# Reading a Nanobody Interface on the Bacterial Protein Fic

One glutamate gives this site its character. It sits on a helix of the target, the cell filamentation protein Fic from bacteria, with greasy side chains close by, so a binder there has to satisfy a negative charge and cover an oily surface together. The binder was a nanobody, a single antibody domain that makes contact mainly through three loops, CDR1, CDR2 and CDR3. Structures and outcomes alike were computed, not measured, and experiments might show different effects on binding.

Target sequence: MNIHFLTLSEVLLILEDQIRNYGGLYGVRDLNLLSSAINMPQSSFQGEYLHKTIPAMAATYVYHICQNHPFIDGNKRVALASSLVFLAINGYAFNCPGEIVYKEIIAVAKGEIKKEELIKYYKKYSKKK

Starting nanobody sequence: DVQLVESGGGSVQAGGSLRLSCAASGKTDSIASMGWFRQAPGKEREGVAAGVIGVDFRYYADSVKGRFTVSLDNAENTVYLQMNSLKPEDTALYYCAAGRRILGTGRSDDEYYYWGQGTQVTVSS

A model of the two together, with the target as the first chain:
């Protein structure tokens, strides 16, 4: 299986878009925390991915970007947009209204839901095209 | 294979507007992003604007921000470029491009990029 993970350059373009359209200060607060967050979806152990499905990997972008808070502004929006771009470039669509998804992202950012709960959410609403 | 067909090019005076469209057909399952590049005579091809199908994310070159708007029709696999406040320096051959990755990152995976034949945009003073 050839999985197309996001690059640092792609995530930074997403940040630029989110700041341009929704405001805030453009910037990376912690590059190491950013790199850690965007590498988590492809993390492996003994030659196998820790996250076994494309929807699970997409949820992992959200969780770790929100938890690591690597940007000055736009962490929640970049987390969401990154997950949607990741799904799209891997042949998946996300079928959930944006306001509902954003409430889940806020809950993740507040520590109110666990990573596994977010993974279940993404598995429910991600459909292979 | 994927085929891209551009339309909407033409001649316009400075300050005018044009709307380009590009429809993708064939095995479009491999397409996640669509966008526009342009090449003026004697210059390198440059990214203009792009988006990801099904995602509220759009990328613009600095030279066209605020004047050009890219939009995507997910149901039709079609990308549009609305070009307003056109300047003579916007004169170029405009190419539609489609692929699996975000267009305009400066690096391409050539096995995933498809290109149209281009449509000419000419802006006179």
């Amino acid at each position: 299986m050839n999985i197309h993970f996001l690059t640092l350059s792609e995530v930074l373009l997403i940040l630029e878009d989110q700041i341009r359209n929704y405001g805030g200060l453009y910037g990376v607060r912690d590059l190491n925390l950013l790199s850690s967050a965007i590498n988590m979806p492809q993390s492996s152990f003994q030659g196998e991915y820790l996250h076994k499905t494309i929807p699970a990997m997409a949820a992992t972008y959200v969780y770790h970007i929100c938890q690591n808070h690597p940007f000055i502004d736009g962490n929640k929006r970049v987390a969401l947009a990154s997950s949607l771009v990741f799904l799209a470039i891997n042949g998946y669509a996300f079928n959930c209204p944006g306001e509902i998804v954003y409430k889940e992202i806020i809950a993740v950012a507040k520590g109110e839901i666990k990573k596994e709960e977010l993974i279940k959410y993404y598995k429910k609403y991600s459909k292979k095209k | 294979d994927v085929q891209l067909v551009e339309s909407g090019g033409g001649s316009v005076q400075a300050g005018g507007s044009l709307r380009l469209s590009c429809a993708a057909s064939g095995k479009t399952d491999s397409i996640a992003s669509m966008g526009w590049f342009r090449q003026a005579p004697g210059k390198e091809r440059e990214g203009v604007a792009a988006g990801v199908i099904g995602v509220d994310f759009r990328y613009y070159a600095d030279s066209v921000k605020g004047r050009f708007t890219v939009s995507l029709d997910n149901a039709e696999n079609t990308v549009y470029l609305q070009m307003n406040s056109l300047k003579p320096e916007d004169t170029a051959l405009y190419y539609c491009a489609a692929g699996r990755r975000i267009l305009g990152t400066g690096r391409s995976d050539d096995e995933y990029y498809y290109w149209g034949q281009g449509t000419q945009v000419t802006v006179s003073s």

Numbering runs sequentially along each chain. The glutamate is the target's Glu10. In the starting model, the binder's Arg101 (CDR3) formed a salt bridge with it and hydrogen-bonded to the backbone of the target's Phe5. In CDR2, the binder's Phe57 lay against the target's Leu13, Ile14 and Asp17, while Tyr59 also covered Leu13. At the edge, the binder's Lys65 paired with the target's Glu16. Each step below changed the current lead, which at first was this starting design.

## Step 1: Phe57 to Arg

With Phe57 to Arg applied, contact with the target was predicted to weaken greatly, and the current lead stayed. Phe57, in CDR2, had rested on the target's Leu13, Ile14 and Asp17. The model could not settle on a reliable placement for the variant. Asp17 might have welcomed a positive charge, but a charged side chain was probably a poor match for the leucine and isoleucine beside it.

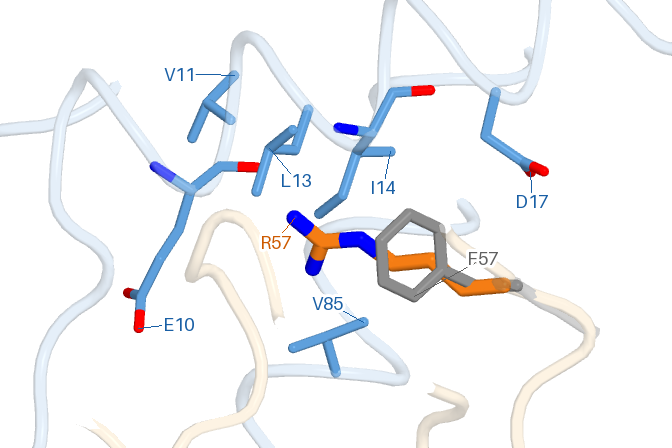
Phe57 to Arg, laid onto the earlier design's pose, with the old side chain in gray, the new one in orange and target residues, including Leu13, Ile14 and Asp17, in blue. The close-ups each come from a single predicted structure, whose polar contacts are dashed; only those that persist from model to model count as bonds in the text.

## Step 2: Arg100 to Pro

In the Arg100 to Pro variant, the predicted bond with the target was far weaker than in the current lead, which was kept. Arg100, in CDR3, had only grazed the target's His4 and Ile89, and the variant gave no dependable placement. Proline is rigid and lacks arginine's long, charged side chain, which may be why the loop tolerated it badly.

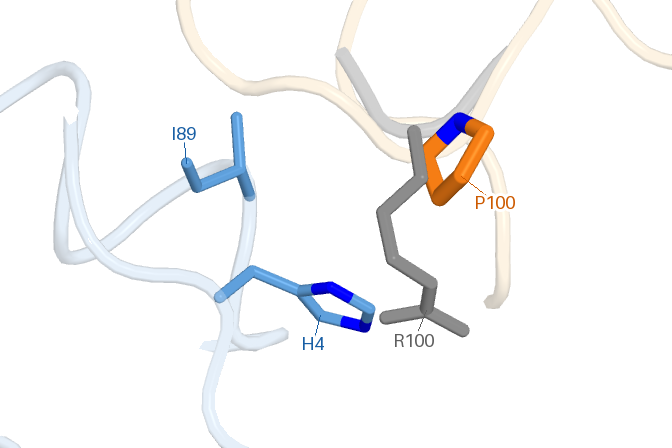
Arg100 to Pro, laid onto the earlier design's pose, near the target's His4 and Ile89.

## Step 3: Ile53 to Val

The predicted effect of Ile53 to Val on binding was positive, and the variant became the current lead. This CDR2 mutation removed a single carbon, and both side chains only brushed the target's Ala88. The visible gains were nearby: the binder's Asp56 now made a backbone hydrogen bond to the target's Gln18 and lay against its Tyr22. Those contacts may have helped, but valine's own contacts do not explain the result.

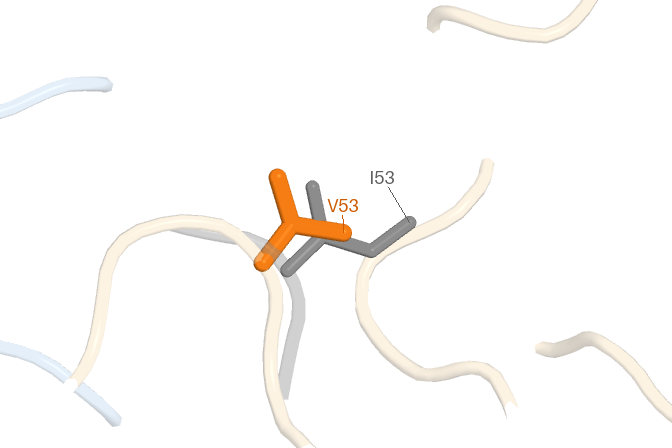
Ile53 to Val, with no target residue close enough to be drawn.

## Step 4: Gly104 to Ala

Following Gly104 to Ala, the complex was predicted to be less stable, so the current lead remained. Gly104, in CDR3, had no lasting contact with the target, and alanine merely skimmed Leu13. Arg101 gained contact with the target's His4, but Ala32 lost its contact with Ala88, and Asp56 lost both its bond to Gln18 and its contact with Tyr22. Alanine is bulkier and less flexible than glycine, which perhaps disturbed the fit.

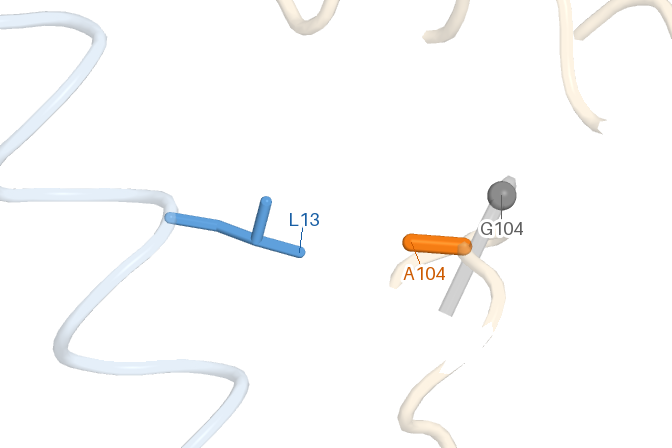
Gly104 to Ala beside the target's Leu13.

## Step 5: Val55 to Ala, Phe57 to Leu, Arg58 to Thr, Ser108 to Asn

The consequence of these four mutations together was greatly weakened binding, by prediction, and the current lead stood. In CDR2, Val55 had covered the target's Leu84 and Val85, Phe57 had covered Leu13, Ile14 and Asp17, and Arg58 had bonded to Asp17 through its backbone. Ser108, in CDR3, had touched nothing for long. The model found no trustworthy placement. Two greasy side chains shrank, a likely cost, but the step cannot say which mutation did the harm.

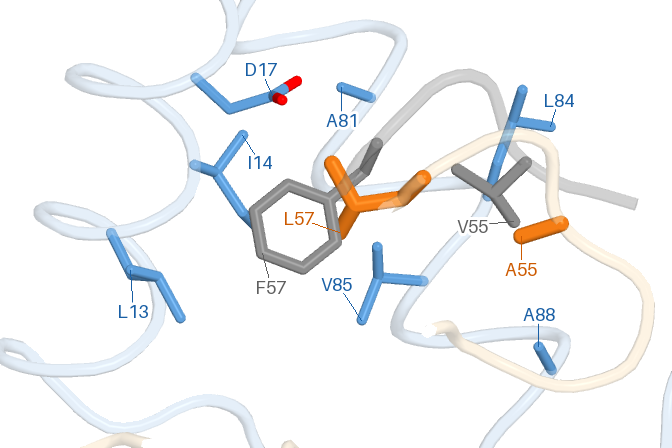
Val55 to Ala and Phe57 to Leu, near target residues including Leu13, Ile14, Leu84 and Val85.

## Step 6: Ala32 to Ile

For Ala32 to Ile, binding to the target was predicted to be far lower, and the current lead was unchanged. Ala32, in CDR1, had sat against the target's Ala88 and Ile89. Isoleucine is just as greasy but much larger, so crowding is the likeliest reason that no reliable placement emerged.

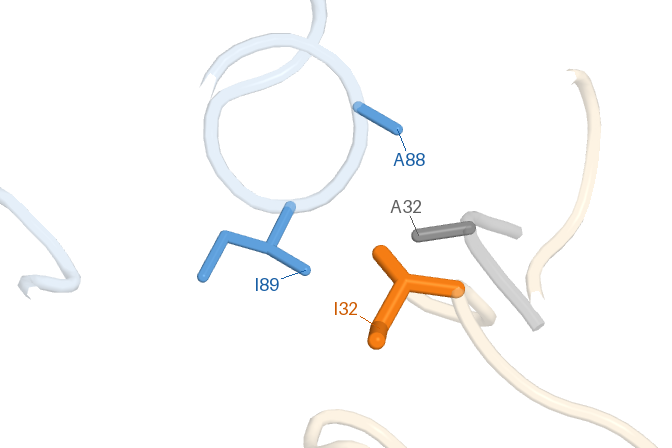
Ala32 to Ile facing the target's Ala88 and Ile89.

## Step 7: Phe57 to Trp

When Phe57 became Trp, contact with the target was predicted to weaken greatly, and the current lead was kept. The mutation returned to the CDR2 position that covered the target's Leu13, Ile14 and Asp17. Tryptophan is aromatic too, but larger. The spot probably had no room for the extra bulk, though with no dependable placement this remains an inference.

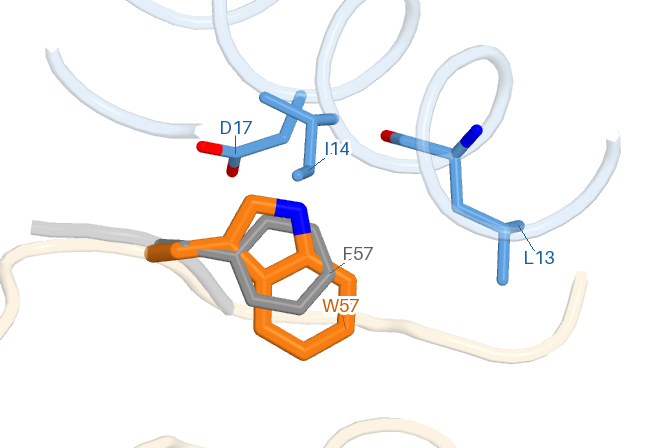
Phe57 to Trp, laid onto the earlier design's pose, near the target's Leu13, Ile14 and Asp17.

## Step 8: Phe57 to Tyr

In the Phe57 to Tyr variant, the bond with the target was predicted to be much weaker than in the current lead, which stayed in place. Tyrosine differs from phenylalanine by one hydroxyl group. Against the target's Leu13 and Ile14, that added polarity was probably unwelcome. Again, the variant could not be placed with confidence.

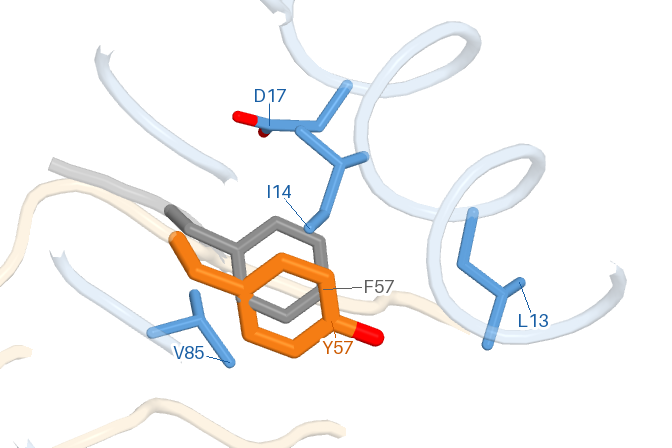
Phe57 to Tyr, laid onto the earlier design's pose, near the target's Leu13, Ile14, Asp17 and Val85.

## Step 9: Ile31 to Glu, Arg100 to Gln

The combined effect of Ile31 to Glu and Arg100 to Gln on predicted binding was strongly negative, and the current lead held. Ile31, in CDR1, had grazed the target's Lys129, an apparently good partner for a glutamate. Arg100, in CDR3, by now lay against His4 and Ile89, and its side chain hydrogen-bonded to the backbone of Ile89. Glutamine is shorter and uncharged, so it may have replaced arginine poorly, but the two mutations were not separated.

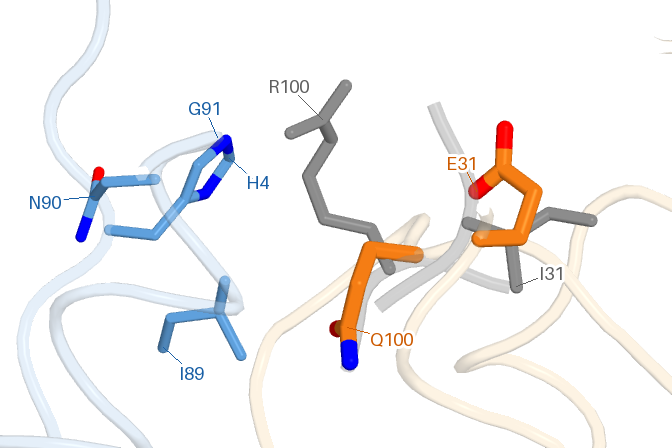
Ile31 to Glu and Arg100 to Gln, laid onto the earlier design's pose, near target residues including His4 and Ile89.

## Step 10: Leu103 to Phe, Ser108 to Asn

Following Leu103 to Phe and Ser108 to Asn, the complex was predicted to be more stable, and this pair became the current lead. Both positions are in CDR3. Leu103 had made no lasting contact, whereas Phe103 lay against the target's Glu10 and Val85. Position 108 stayed clear of the target, and the backbone of Ile31 gained a hydrogen bond to Lys129. The larger aromatic side chain is a plausible source of the gain, though the pair was tested only together.

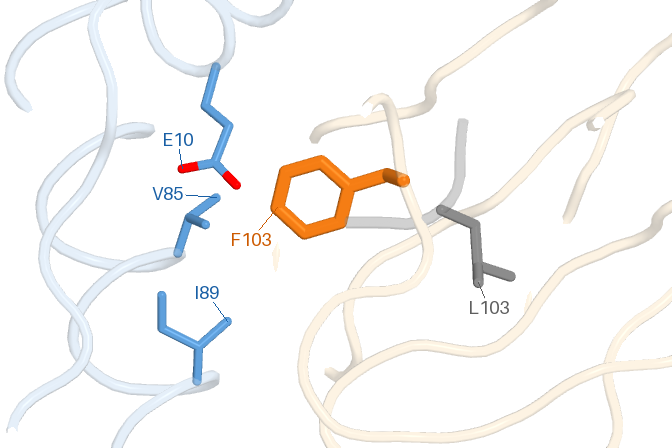
Leu103 to Phe near the target's Glu10, Val85 and Ile89.

## Step 11: Ile31 to Gln, Arg100 to Lys, Arg101 to Phe, Asp110 to Thr

The predicted consequence of this quartet was severely weakened binding, and the current lead remained. Arg100 had hydrogen-bonded to His4 and to the backbone of Ile89. Arg101 had held Glu10 in a salt bridge and bonded to the backbone of Phe5. Ile31 had used its backbone to reach Lys129, and Asp110 had touched nothing steadily. Phenylalanine cannot form a salt bridge, so losing the partner of Glu10 probably hurt, but the other mutations may have contributed.

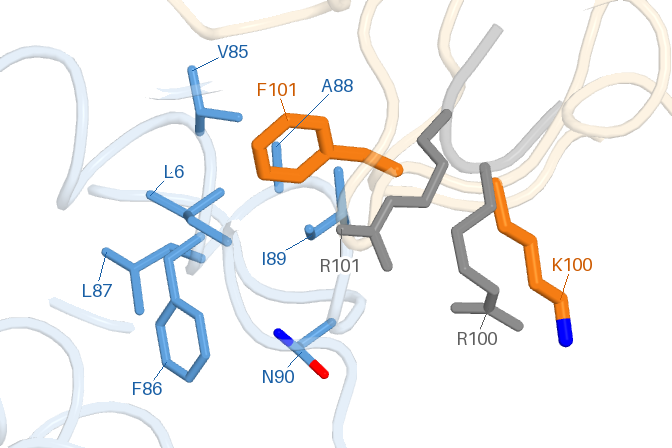
Arg100 to Lys and Arg101 to Phe, laid onto the earlier design's pose, near target residues including Leu6, Val85 and Ile89.

## Step 12: Val53 to Ile, Gly104 to Ala

For Val53 to Ile with Gly104 to Ala, predicted binding was far lower, and the current lead was retained. Val53 had brushed Ala88 and Gly104 had brushed Leu13, and both light touches disappeared. So did the backbone bond from Ile31 to Lys129 and the contact between Phe103 and Val85. Gly104 to Ala had already scored worse alone in an earlier lead, so it is a reasonable suspect, not a proven one.

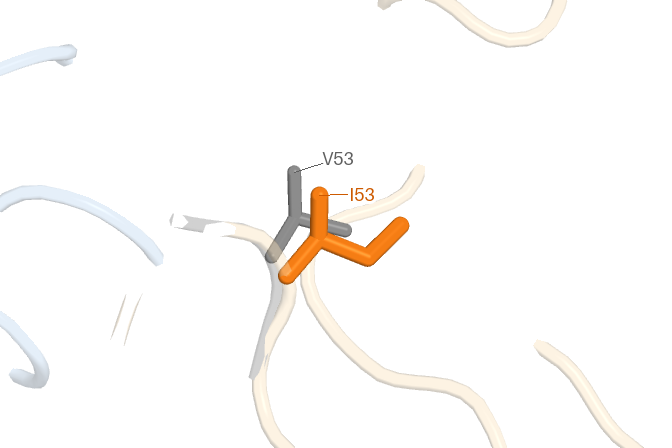
Val53 to Ile, with no target residue close enough to be drawn.

## Step 13: Val53 to Ile, Ile102 to Leu, Glu111 to Arg, Tyr112 to Glu

With these four mutations applied, contact with the target was predicted to strengthen, and the variant became the current lead. Position 53 returned to its original isoleucine and still only skimmed Ala88. The three CDR3 positions, 102, 111 and 112, had no lasting contact before or after. The contacts therefore do not explain the gain, and no single mutation can claim it.

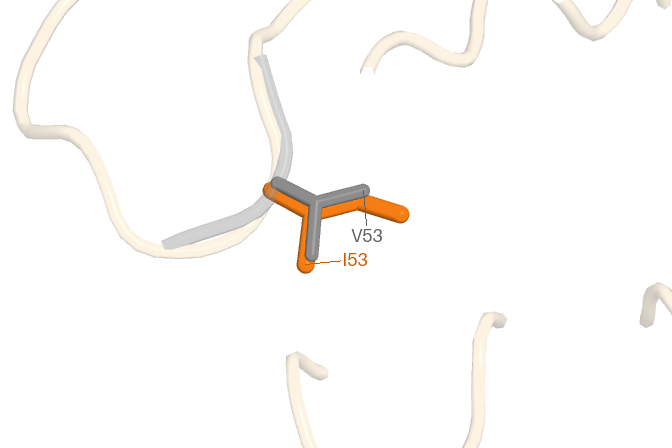
Val53 to Ile, with no target residue close enough to be drawn.

## Step 14: Arg100 to His, Asp110 to Tyr

In the variant with Arg100 to His and Asp110 to Tyr, the predicted bond with the target was much weaker than in the current lead, which was kept. His100 merely grazed Ile89, and arginine's hydrogen bonds to His4 and to the backbone of Ile89 were gone. Leu102 and Thr105 gained contact with Glu10, but Phe103 lost its own. Histidine's shorter reach probably mattered, although Tyr110, which made no lasting contact, cannot be excluded.

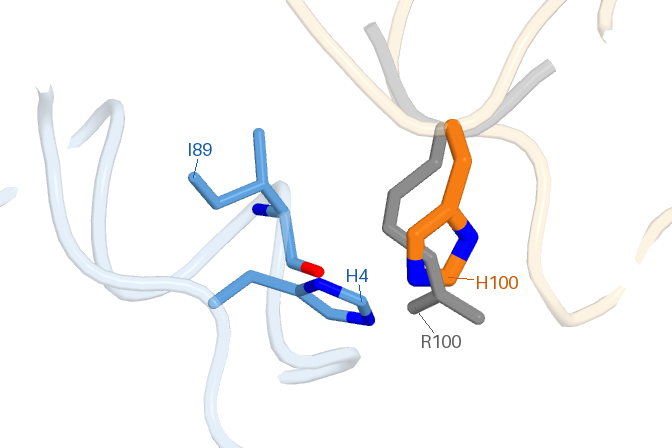
Arg100 to His near the target's His4 and Ile89.

## Step 15: Asp29 to Asn, Val55 to Ala, Tyr59 to His, Gly104 to Ala

The predicted effect of these four mutations on binding was strongly negative, and the current lead stayed. The whole pose shifted. Ala55 still covered Leu84 and Val85, but His59 left Leu13 and only skimmed Asp17. Asn29 moved from Lys129 to graze Gly91, and Ala104 kept just a light touch on Leu13. Lys65 lost its salt bridge with Glu16, while Asp62 gained one with Arg20. Swapping tyrosine for the more polar histidine may have cost greasy contact, but the blame cannot be divided.

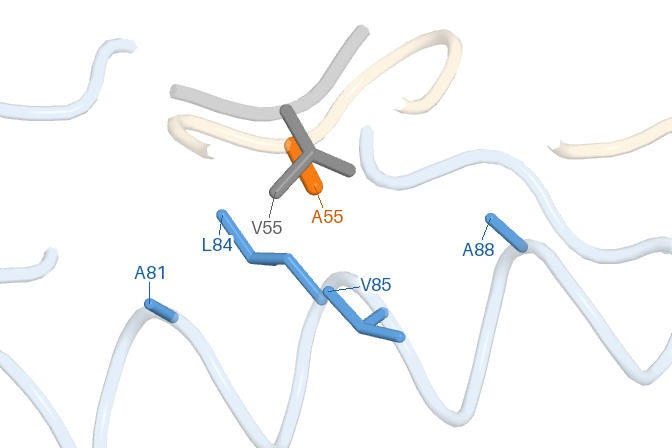
Val55 to Ala near the target's Ala81, Leu84, Val85 and Ala88.

## Step 16: Phe57 to Leu, Tyr59 to Asn

Following Phe57 to Leu and Tyr59 to Asn, the complex was predicted to be far less stable, so the current lead was unchanged. Leu57 kept Ile14 and Asp17 but lost Leu13 and Val85. Asn59 also left Leu13, only grazing Asp17 and Arg20. Asp56 lost its bond to Gln18 and its contact with Tyr22. Replacing two aromatic side chains with smaller ones probably left Leu13 poorly covered.

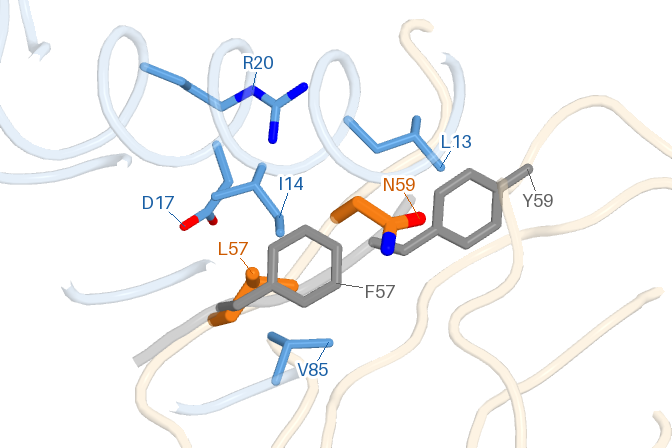
Phe57 to Leu and Tyr59 to Asn near target residues including Leu13, Ile14, Asp17 and Val85.

## Step 17: Val55 to Phe, Arg101 to Leu, Phe103 to Tyr, Asp110 to Gln

The consequence of this set was, by prediction, greatly weakened binding, and the current lead stood. Val55 had covered Leu84 and Val85, Arg101 had paired with Glu10, and Phe103 had lain against Glu10 and Val85. Asp110 had made no lasting contact. No reliable placement was found. Leucine has no charge to offer Glu10, a probable part of the loss, but the mutations were not tested apart.

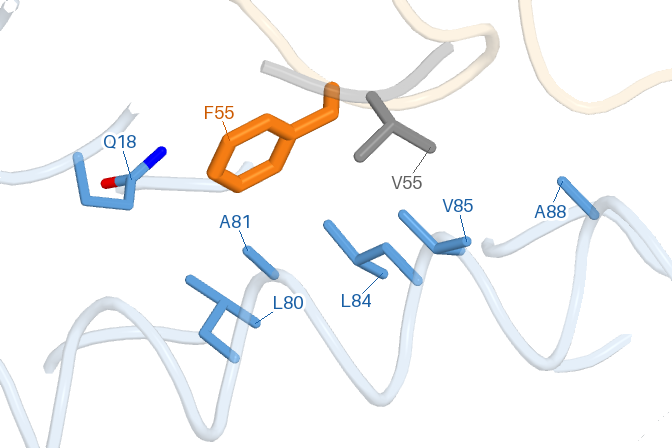
Val55 to Phe near target residues including Leu84, Val85 and Ala88.

## The best design

The overall best was the variant from step 13, predicted to bind far better than the starting design. It differs from the start at five CDR3 positions: Leu102, Phe103, Asn108, Arg111 and Glu112.

Final nanobody sequence: DVQLVESGGGSVQAGGSLRLSCAASGKTDSIASMGWFRQAPGKEREGVAAGVIGVDFRYYADSVKGRFTVSLDNAENTVYLQMNSLKPEDTALYYCAAGRRLFGTGRNDDREYYWGQGTQVTVSS

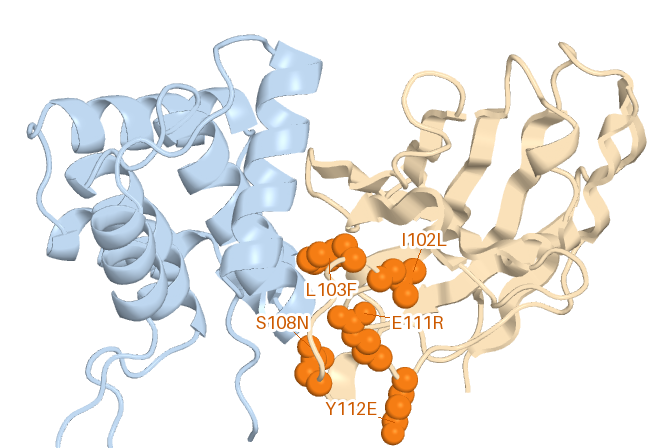
The whole final complex, with the target in pale blue, the binder in pale orange and the side chains that differ from the start as orange spheres.

## What this target wants from a binder

The predictions favor phenylalanine at binder position 57, against the target's Leu13, Ile14, Asp17 and Val85. Arginine, tryptophan and tyrosine each fared far worse there alone, and leucine did so in company. Tyr59 seems to help cover Leu13, though it was changed only alongside other residues.

Near Glu10, they favor a positive charge at 101 and a greasy aromatic at 103. Both lessons rest on combined mutations. Arginine also looks best at 100, where it reaches His4 and Ile89: proline failed alone, while glutamine, lysine and histidine failed in combinations.

Small residues suit two places. Ala32 fits against Ala88 and Ile89, where isoleucine fared far worse, and Gly104 is best left alone. Val55 suits Leu84 and Val85, but its replacements were never isolated. Position 53 is more forgiving, since valine and isoleucine both appeared in improved designs.

What to avoid, then, is extra bulk at 32, any of the tried replacements at 57, and the loss of arginine at 100 or 101. The gains from step 13 came without new contacts at the mutated positions, a reminder that a contact list does not explain every prediction.